Nanobody edits against the protein A3DCH1

An arginine on one strand of the target, the protein with UniProt accession A3DCH1, stood out at this site: it met both the framework and the CDR3 loop of the starting nanobody. All structures and binding effects described here were predicted by computer, and none was measured in an experiment.

Target sequence: NDLLYERTFDEGLCFPWHTCEDSGGKCDFAVVDVPGEPGNKAFRLTVIDKGQNKWSVQMRHRGITLEQGHTYTVRFTIWSDKSCRVYAKIGQMGEPYTEYWNNNWNPFNLTPGQKLTVEQNFTMNYPTDDTCEFTFHLGGELAAGTPYYVYLDDVSLYDP

Starting nanobody: QLQLVESGGGLVQPGGSLRLSCEASGFTFSDGSMQWYRQAPGKQRELVAFISSSGDTTYADSVKGRFTISRDNAKNTVYLQMNSLRPEDTAIYYCAKDRSTPWGQIEYWGKGTPVTVSS

In silico complex, binder last:
């Protein structure tokens, strides 16, 4: 059972994935063909201005409920045309902003020309929470020299 | 101080139209994305439509082709044009905007404008 409504983008749709622009952050998005992979599409975020903070540029999926005691598998493929970092997390979209998964507080490093595929498990040890989002922070000190692209594909939050 | 005020809701028959407005004050509207959410009785608040600072949009499948989000940065206003309304569109509609603080990001919500679609 996957908690994400849109995972592959292959039909050219991205809802409910959307962006956040704050504190000078600026970005665009589109669903695009992946070069060399017929039939495969990805969510492409264009980072136009990194803004002041890590959270100033985001791509995110909301509408997630995490159930206490469940162990989830987080999976995604992400890449960029520049060397940059991405801070990925699954957590509350409002106060107190508890982060239930965040790769032990470590951003991922993206290297141009290399897709990064991530697969990790986590257990929801908190009370069931229906205010969750899966988000990728790309702003501030995480960013490369703008403008540049970040691509997301094959994203999943699986509950066996 | 940031405020979001929705207006334009009301009672409408199926097949009818409404235009919702959300006026922002206390910040420059062009500085970010805006969102419309709705919450039907007994259900979770759900994203309906999104518009970026540059005008990129995405819509829930249930409203695509019927609803249009737009923005007028000169008036600090975002709109939701709702056409071909159905009883299942009955909800309180909220606009939302993220804002950064030194302690992290917070999301601002308006108080909502109710929409009822019934015969």
């Amino acid at each position: 059972n996957d908690l994400l409504y849109e995972r592959t983008f292959d039909e050219g749709l991205c809802f409910p994935w959307h962006t956040c622009e704050d504190s000078g952050g600026k970005c665009d998005f589109a669903v695009v063909d992946v070069p060399g992979e017929p039939g495969n599409k990805a969510f492409r975020l264009t980072v136009i201005d990194k803004g002041q903070n890590k959270w100033s540029v985001q791509m995110r999926h909301r509408g997630i409920t995490l159930e206490q005691g469940h162990t989830y598998t987080v999976r995604f493929t992400i890449w960029s045309d520049k060397s940059c970092r991405v801070y990925a997390k699954i957590g509350q979209m409002g106060e107190p902003y508890t982060e239930y998964w965040n790769n032990n507080w470590n951003p991922f490093n993206l290297t141009p020309g290399q897709k990064l595929t991530v697969e990790q498990n986590f257990t929801m040890n908190y009370p069931t929470d229906d205010t969750c989002e899966f988000t990728f922070h790309l702003g501030g000190e995480l960013a490369a020299g703008t403008p540049y692209y970040v691509y997301l594909d094959d994203v999943s939050l699986y509950d066996p | 101080q940031l405020q979001l005020v929705e207006s334009g809701g009301g009672l409408v028959q199926p097949g009818g139209s409404l235009r919702l407005s959300c006026e922002a004050s206390g910040f420059t509207f062009s500085d970010g994305s805006m969102q419309w959410y709705r919450q039907a009785p007994g259900k979770q608040r759900e994203l309906v439509a999104f518009i970026s600072s540059s005008g990129d949009t995405t819509y829930a499948d249930s409203v695509k082709g019927r609803f249009t989000i737009s923005r007028d940065n000169a008036k600090n206003t975002v709109y939701l044009q709702m056409n071909s309304l159905r009883p299942e569109d009955t909800a309180i509609y909220y606009c939302a905007k993220d804002r950064s603080t030194p302690w992290g990001q917070i999301e601002y919500w308006g108080k909502g404008t109710p929409v009822t679609v019934s015969s």

Residues are numbered sequentially along each chain, without an antibody numbering scheme. The arginine was target Arg62, and the site also included Arg60, the acidic Glu21 and Asp28, and several aromatic rings. Each variant made one edit to the current lead, meaning the best binder so far, initially the starting nanobody.

Variant 1. Gln35→Met changed a CDR1 residue that only grazed target His18, Arg60 and Arg62. Computed binding stayed about the same, and the edit was not kept. Methionine brushed the same residues, while a few contacts shifted elsewhere. Exchanging one neutral side chain for another apparently offered the arginines nothing new.

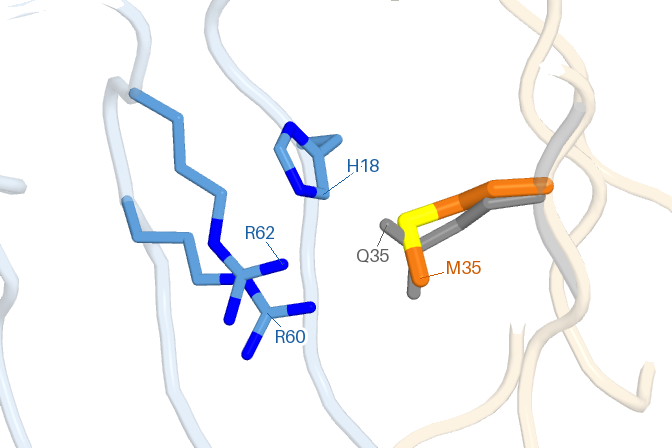
Gln35→Met beside target His18, Arg60 and Arg62, with the old side chain gray, the new one orange and target residues blue. Dashes in these pictures mark polar contacts in a single prediction; the discussion ignores those that don't recur across predictions.

Variant 2. Phe50→Asn replaced a CDR2 ring that rested against target His18, Thr19 and Phe29. The predicted effect was strongly negative, so phenylalanine stayed. The complex could not be modelled reliably, but a small polar amide probably could not replace the ring's broad packing surface.

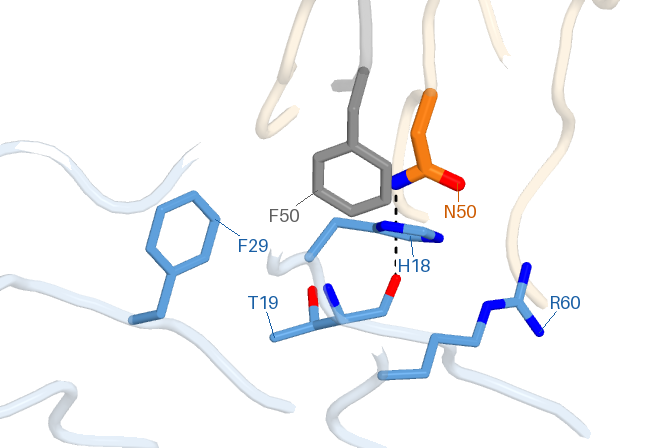
Phe50→Asn with target His18, Thr19, Phe29 and Arg60.

Variant 3. Glu107→Leu, in CDR3, altered a residue that formed a salt bridge with target Arg62. Computed binding went down, and the current lead stood. Leucine's contacts were uncertain because no dependable structure emerged. Losing the negative charge opposite the arginine was the likely cost.

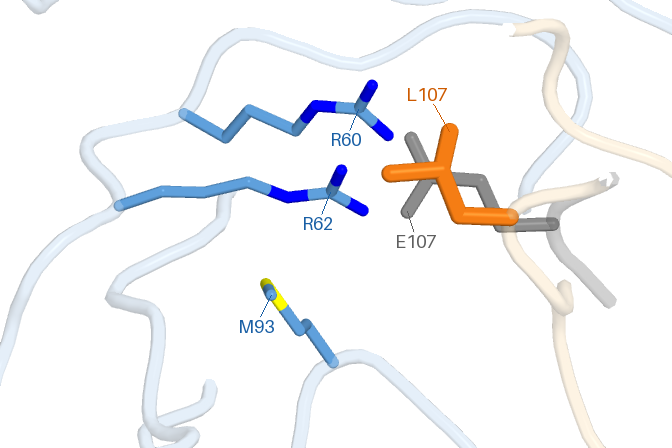
Glu107→Leu with target Arg60, Arg62 and Met93.

Variant 4. Gln35→Glu returned to the glutamine lying loosely beside target His18, Arg60 and Arg62. The predicted effect was positive, and this variant became the current lead. Glu35 formed salt bridges with both arginines, although binder Ile106 lost its backbone hydrogen bond to target Tyr97. Since glutamate resembles glutamine in size and neutral methionine had not helped, charge best explained the gain.

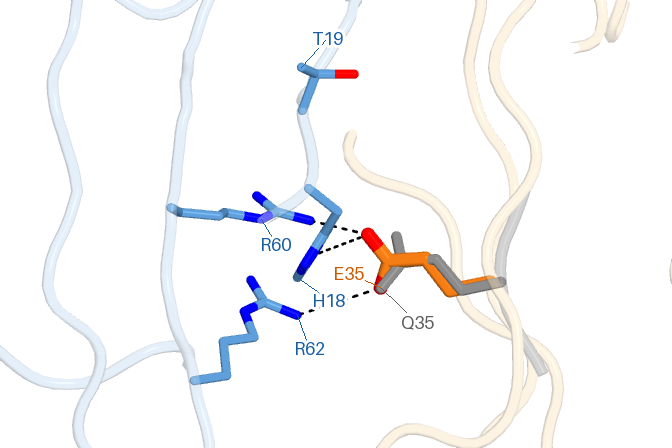
Gln35→Glu with target His18, Thr19, Arg60 and Arg62.

Variant 5. Ile106→Ser edited a CDR3 residue that, in the current lead, lightly touched target Glu95 and Tyr97. Computed binding went down sharply, and the edit was dropped. No reliable arrangement of the complex was found. Isoleucine's faint contacts did not explain such a loss; perhaps a polar side chain disturbed the loop's shape.

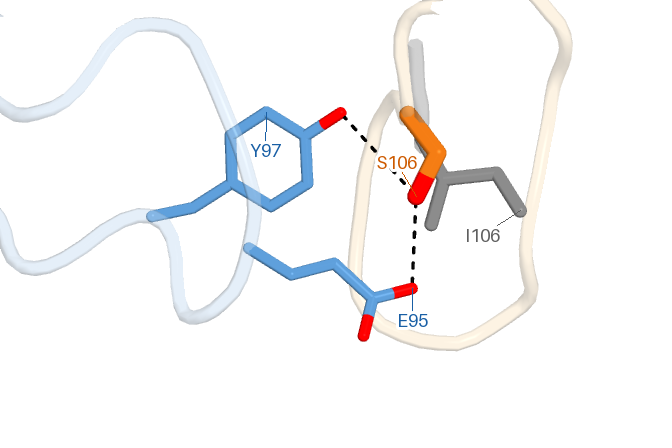
Ile106→Ser with target Glu95 and Tyr97.

Variant 6. Gly32→Ala added a methyl group in CDR1, where glycine just reached target Glu21. The predicted effect was large and negative, so glycine remained. The binder could not be placed with confidence. Glycine fits tight spaces and adopts backbone angles that other residues resist, and either property may have mattered here.

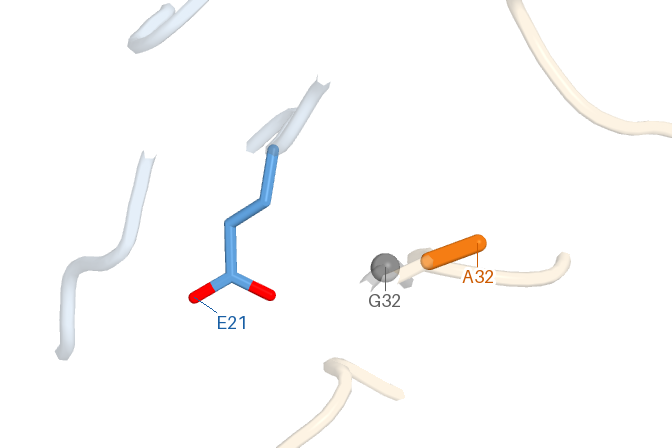
Gly32→Ala beside target Glu21.

Variant 7. Ile106→Asn put an amide in place of the isoleucine skimming target Glu95 and Tyr97. Computed binding fell far below that of the current lead, which was retained. The bound structure was again unresolved. Asparagine, like serine, can hydrogen-bond to nearby backbone, so both might have favored an unsuitable loop conformation.

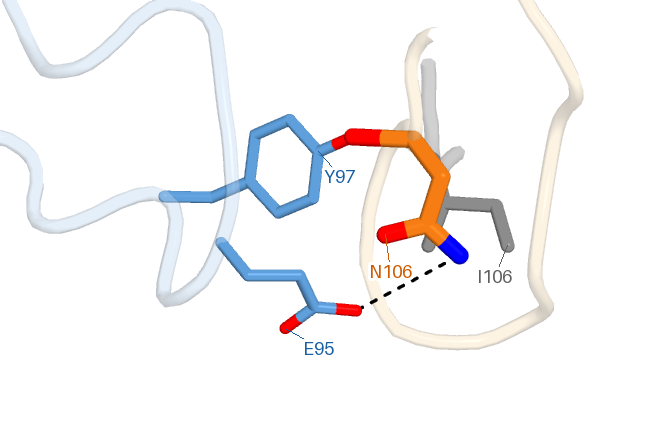
Ile106→Asn with target Glu95 and Tyr97.

Variant 8. Tyr59→Ile exchanged a CDR2 ring in marginal contact with target Phe15. The predicted effect was probably negative, and the edit was left behind. Isoleucine touched Phe15 just as lightly, so the contacts offered no explanation.

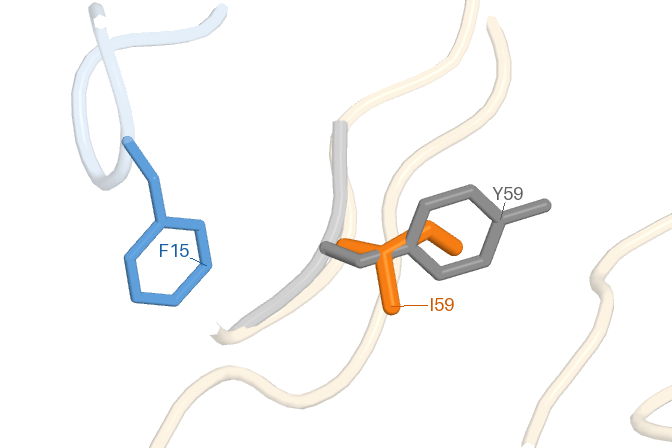
Tyr59→Ile beside target Phe15.

Variant 9. Phe50→Trp enlarged the ring packed against target His18, Thr19 and Phe29. Computed binding went down steeply, leaving the current lead in place. The resulting model was too uncertain to assign contacts. With both asparagine and tryptophan disfavored, this patch seemed to need a nonpolar ring of about phenylalanine's size.

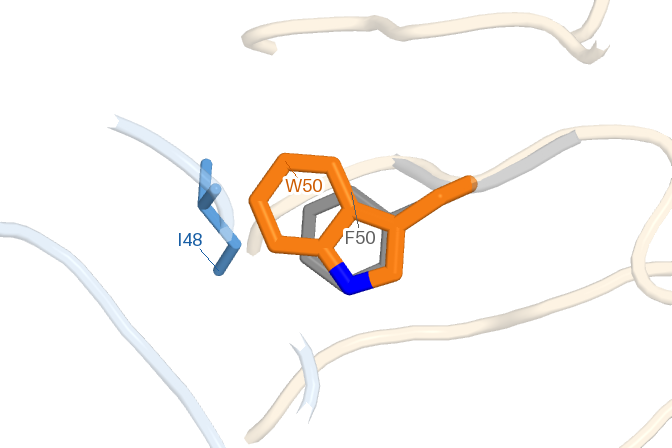
Phe50→Trp with target Ile48, the old binder superimposed on the new pose.

Variant 10. Ile106→Gly removed the side chain that brushed target Glu95 and Tyr97. Computed binding went up greatly, making this the current lead, with Glu35 carried along. Glycine itself only grazed Tyr97, but binder Gln105 now packed against that ring. Hydrogen bonds from binder Ser100 to target Asn53 and from Gln105 to target Gln58 were lost. Given the serine result, simply shrinking the side chain seemed insufficient; glycine's backbone freedom may have let CDR3 settle against Tyr97.

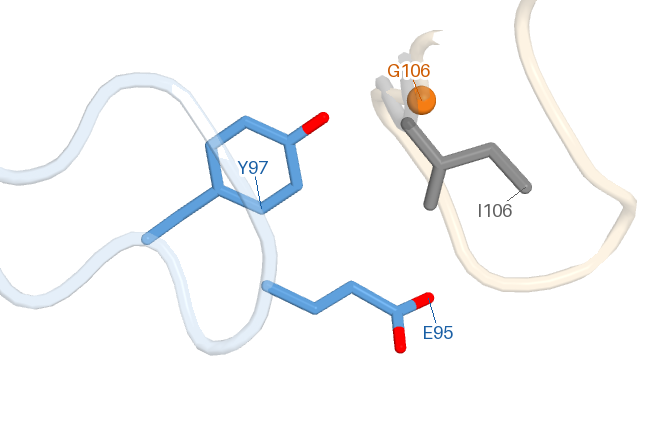
Ile106→Gly with target Glu95 and Tyr97.

Variant 11. Asp56→Tyr replaced a CDR2 carboxylate lying near the like charge of target Asp28. The predicted effect was strongly negative, and the edit was discarded. No trustworthy model of the complex resulted. Any relief from repulsion was presumably outweighed by the difficulty of fitting a bulky ring.

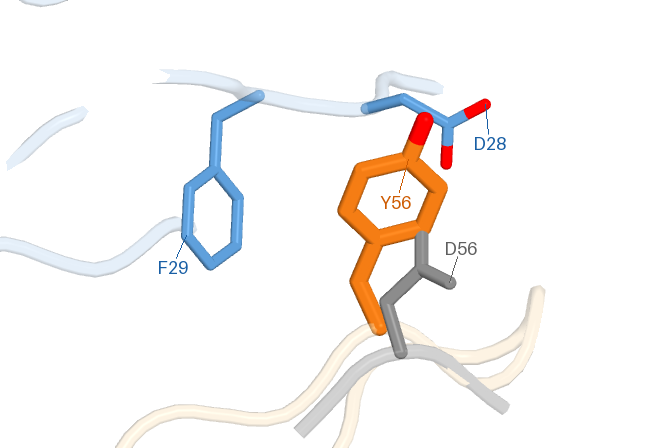
Asp56→Tyr with target Asp28 and Phe29.

Variant 12. Ser54→His changed a CDR2 residue hydrogen-bonded to target Asp28. Computed binding went down, so serine was kept. Histidine lost that bond and made only glancing contact with target Glu21, Lys26, Cys27 and Ile48. The CDR1 backbone gained hydrogen bonds to target Lys26, but the framework lost packing against target Arg62, Gly63 and Met93, suggesting that the larger side chain shifted the binder.

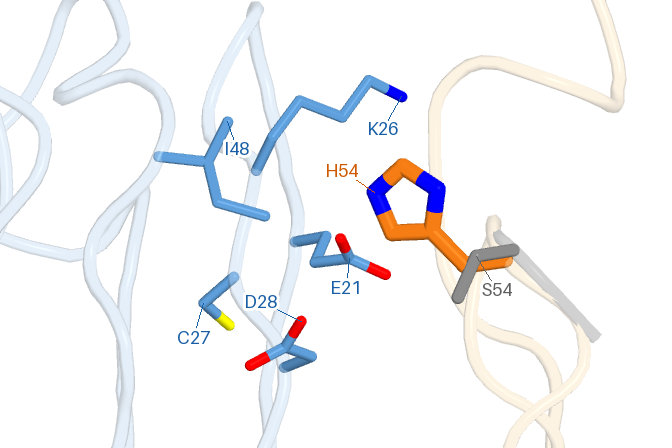
Ser54→His with target Glu21, Lys26, Cys27, Asp28 and Ile48.

Variant 13. Asp56→Thr revisited the aspartate close to target Asp28. The predicted effect was positive, and Thr56 joined Glu35 and Gly106 in the current lead. Threonine hydrogen-bonded to Asp28 and lay against target Phe29. Binder Ser52 also gained a hydrogen bond to Asp28, while Ser54 lost its own. A compact hydroxyl-bearing residue probably removed the repulsion without tyrosine's bulk.

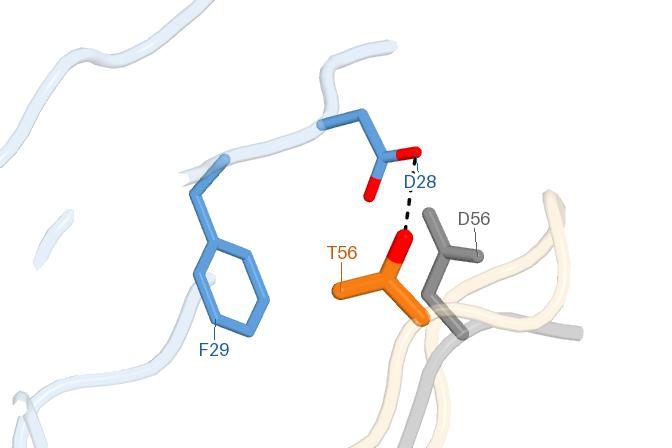
Asp56→Thr with target Asp28 and Phe29.

Variant 14. Ser52→His replaced the CDR2 serine now hydrogen-bonded to target Asp28. Computed binding went down, and the edit was not adopted. Histidine packed against target Glu21, Asp28 and Phe29 and hydrogen-bonded to Glu21 and the Cys27 backbone. However, binder Thr56 lost its hold on Asp28 and Phe29, and binder Ser53 lost its backbone bond to Glu21. The new contacts were apparently worth less than those they displaced.

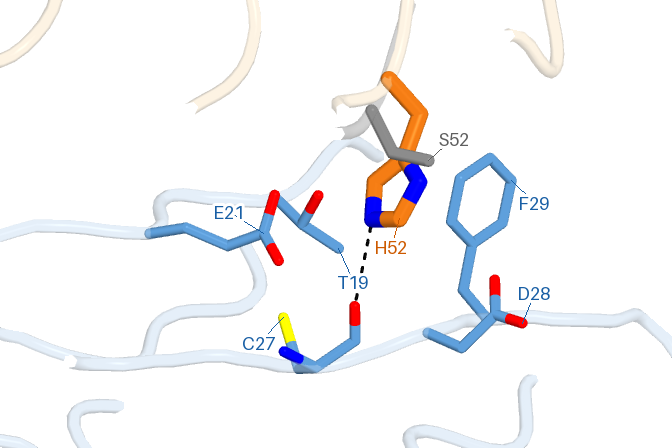
Ser52→His with target Thr19, Glu21, Cys27, Asp28 and Phe29.

The best design overall was variant 13, combining Gln35→Glu, Asp56→Thr and Ile106→Gly. Its computed binding was far above that of the start, and its interface was modelled with confidence.

Final nanobody: QLQLVESGGGLVQPGGSLRLSCEASGFTFSDGSMEWYRQAPGKQRELVAFISSSGTTTYADSVKGRFTISRDNAKNTVYLQMNSLRPEDTAIYYCAKDRSTPWGQGEYWGKGTPVTVSS

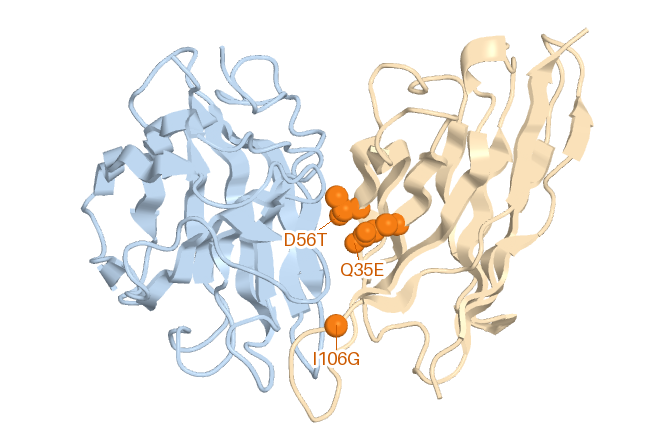
The final complex, with the target pale blue, the binder pale orange and side chains that differ from the start as orange spheres.

Against this target, the predictions favored acidic side chains at binder positions 35 and 107, facing target Arg60 and Arg62, and phenylalanine at 50, against target His18, Thr19 and Phe29. Near target Asp28 they favored small hydroxyl-bearing residues: serine at 52 and 54 and threonine at 56. Glycine was preferred at 32 and 106, possibly for loop shape, with binder Gln105 resting on target Trp55 and Tyr97. The choices to avoid were a like charge beside Asp28, bulky rings at 52, 54 or 56, a smaller polar or larger aromatic residue at 50, short polar side chains at 106, and loss of the charge at 107.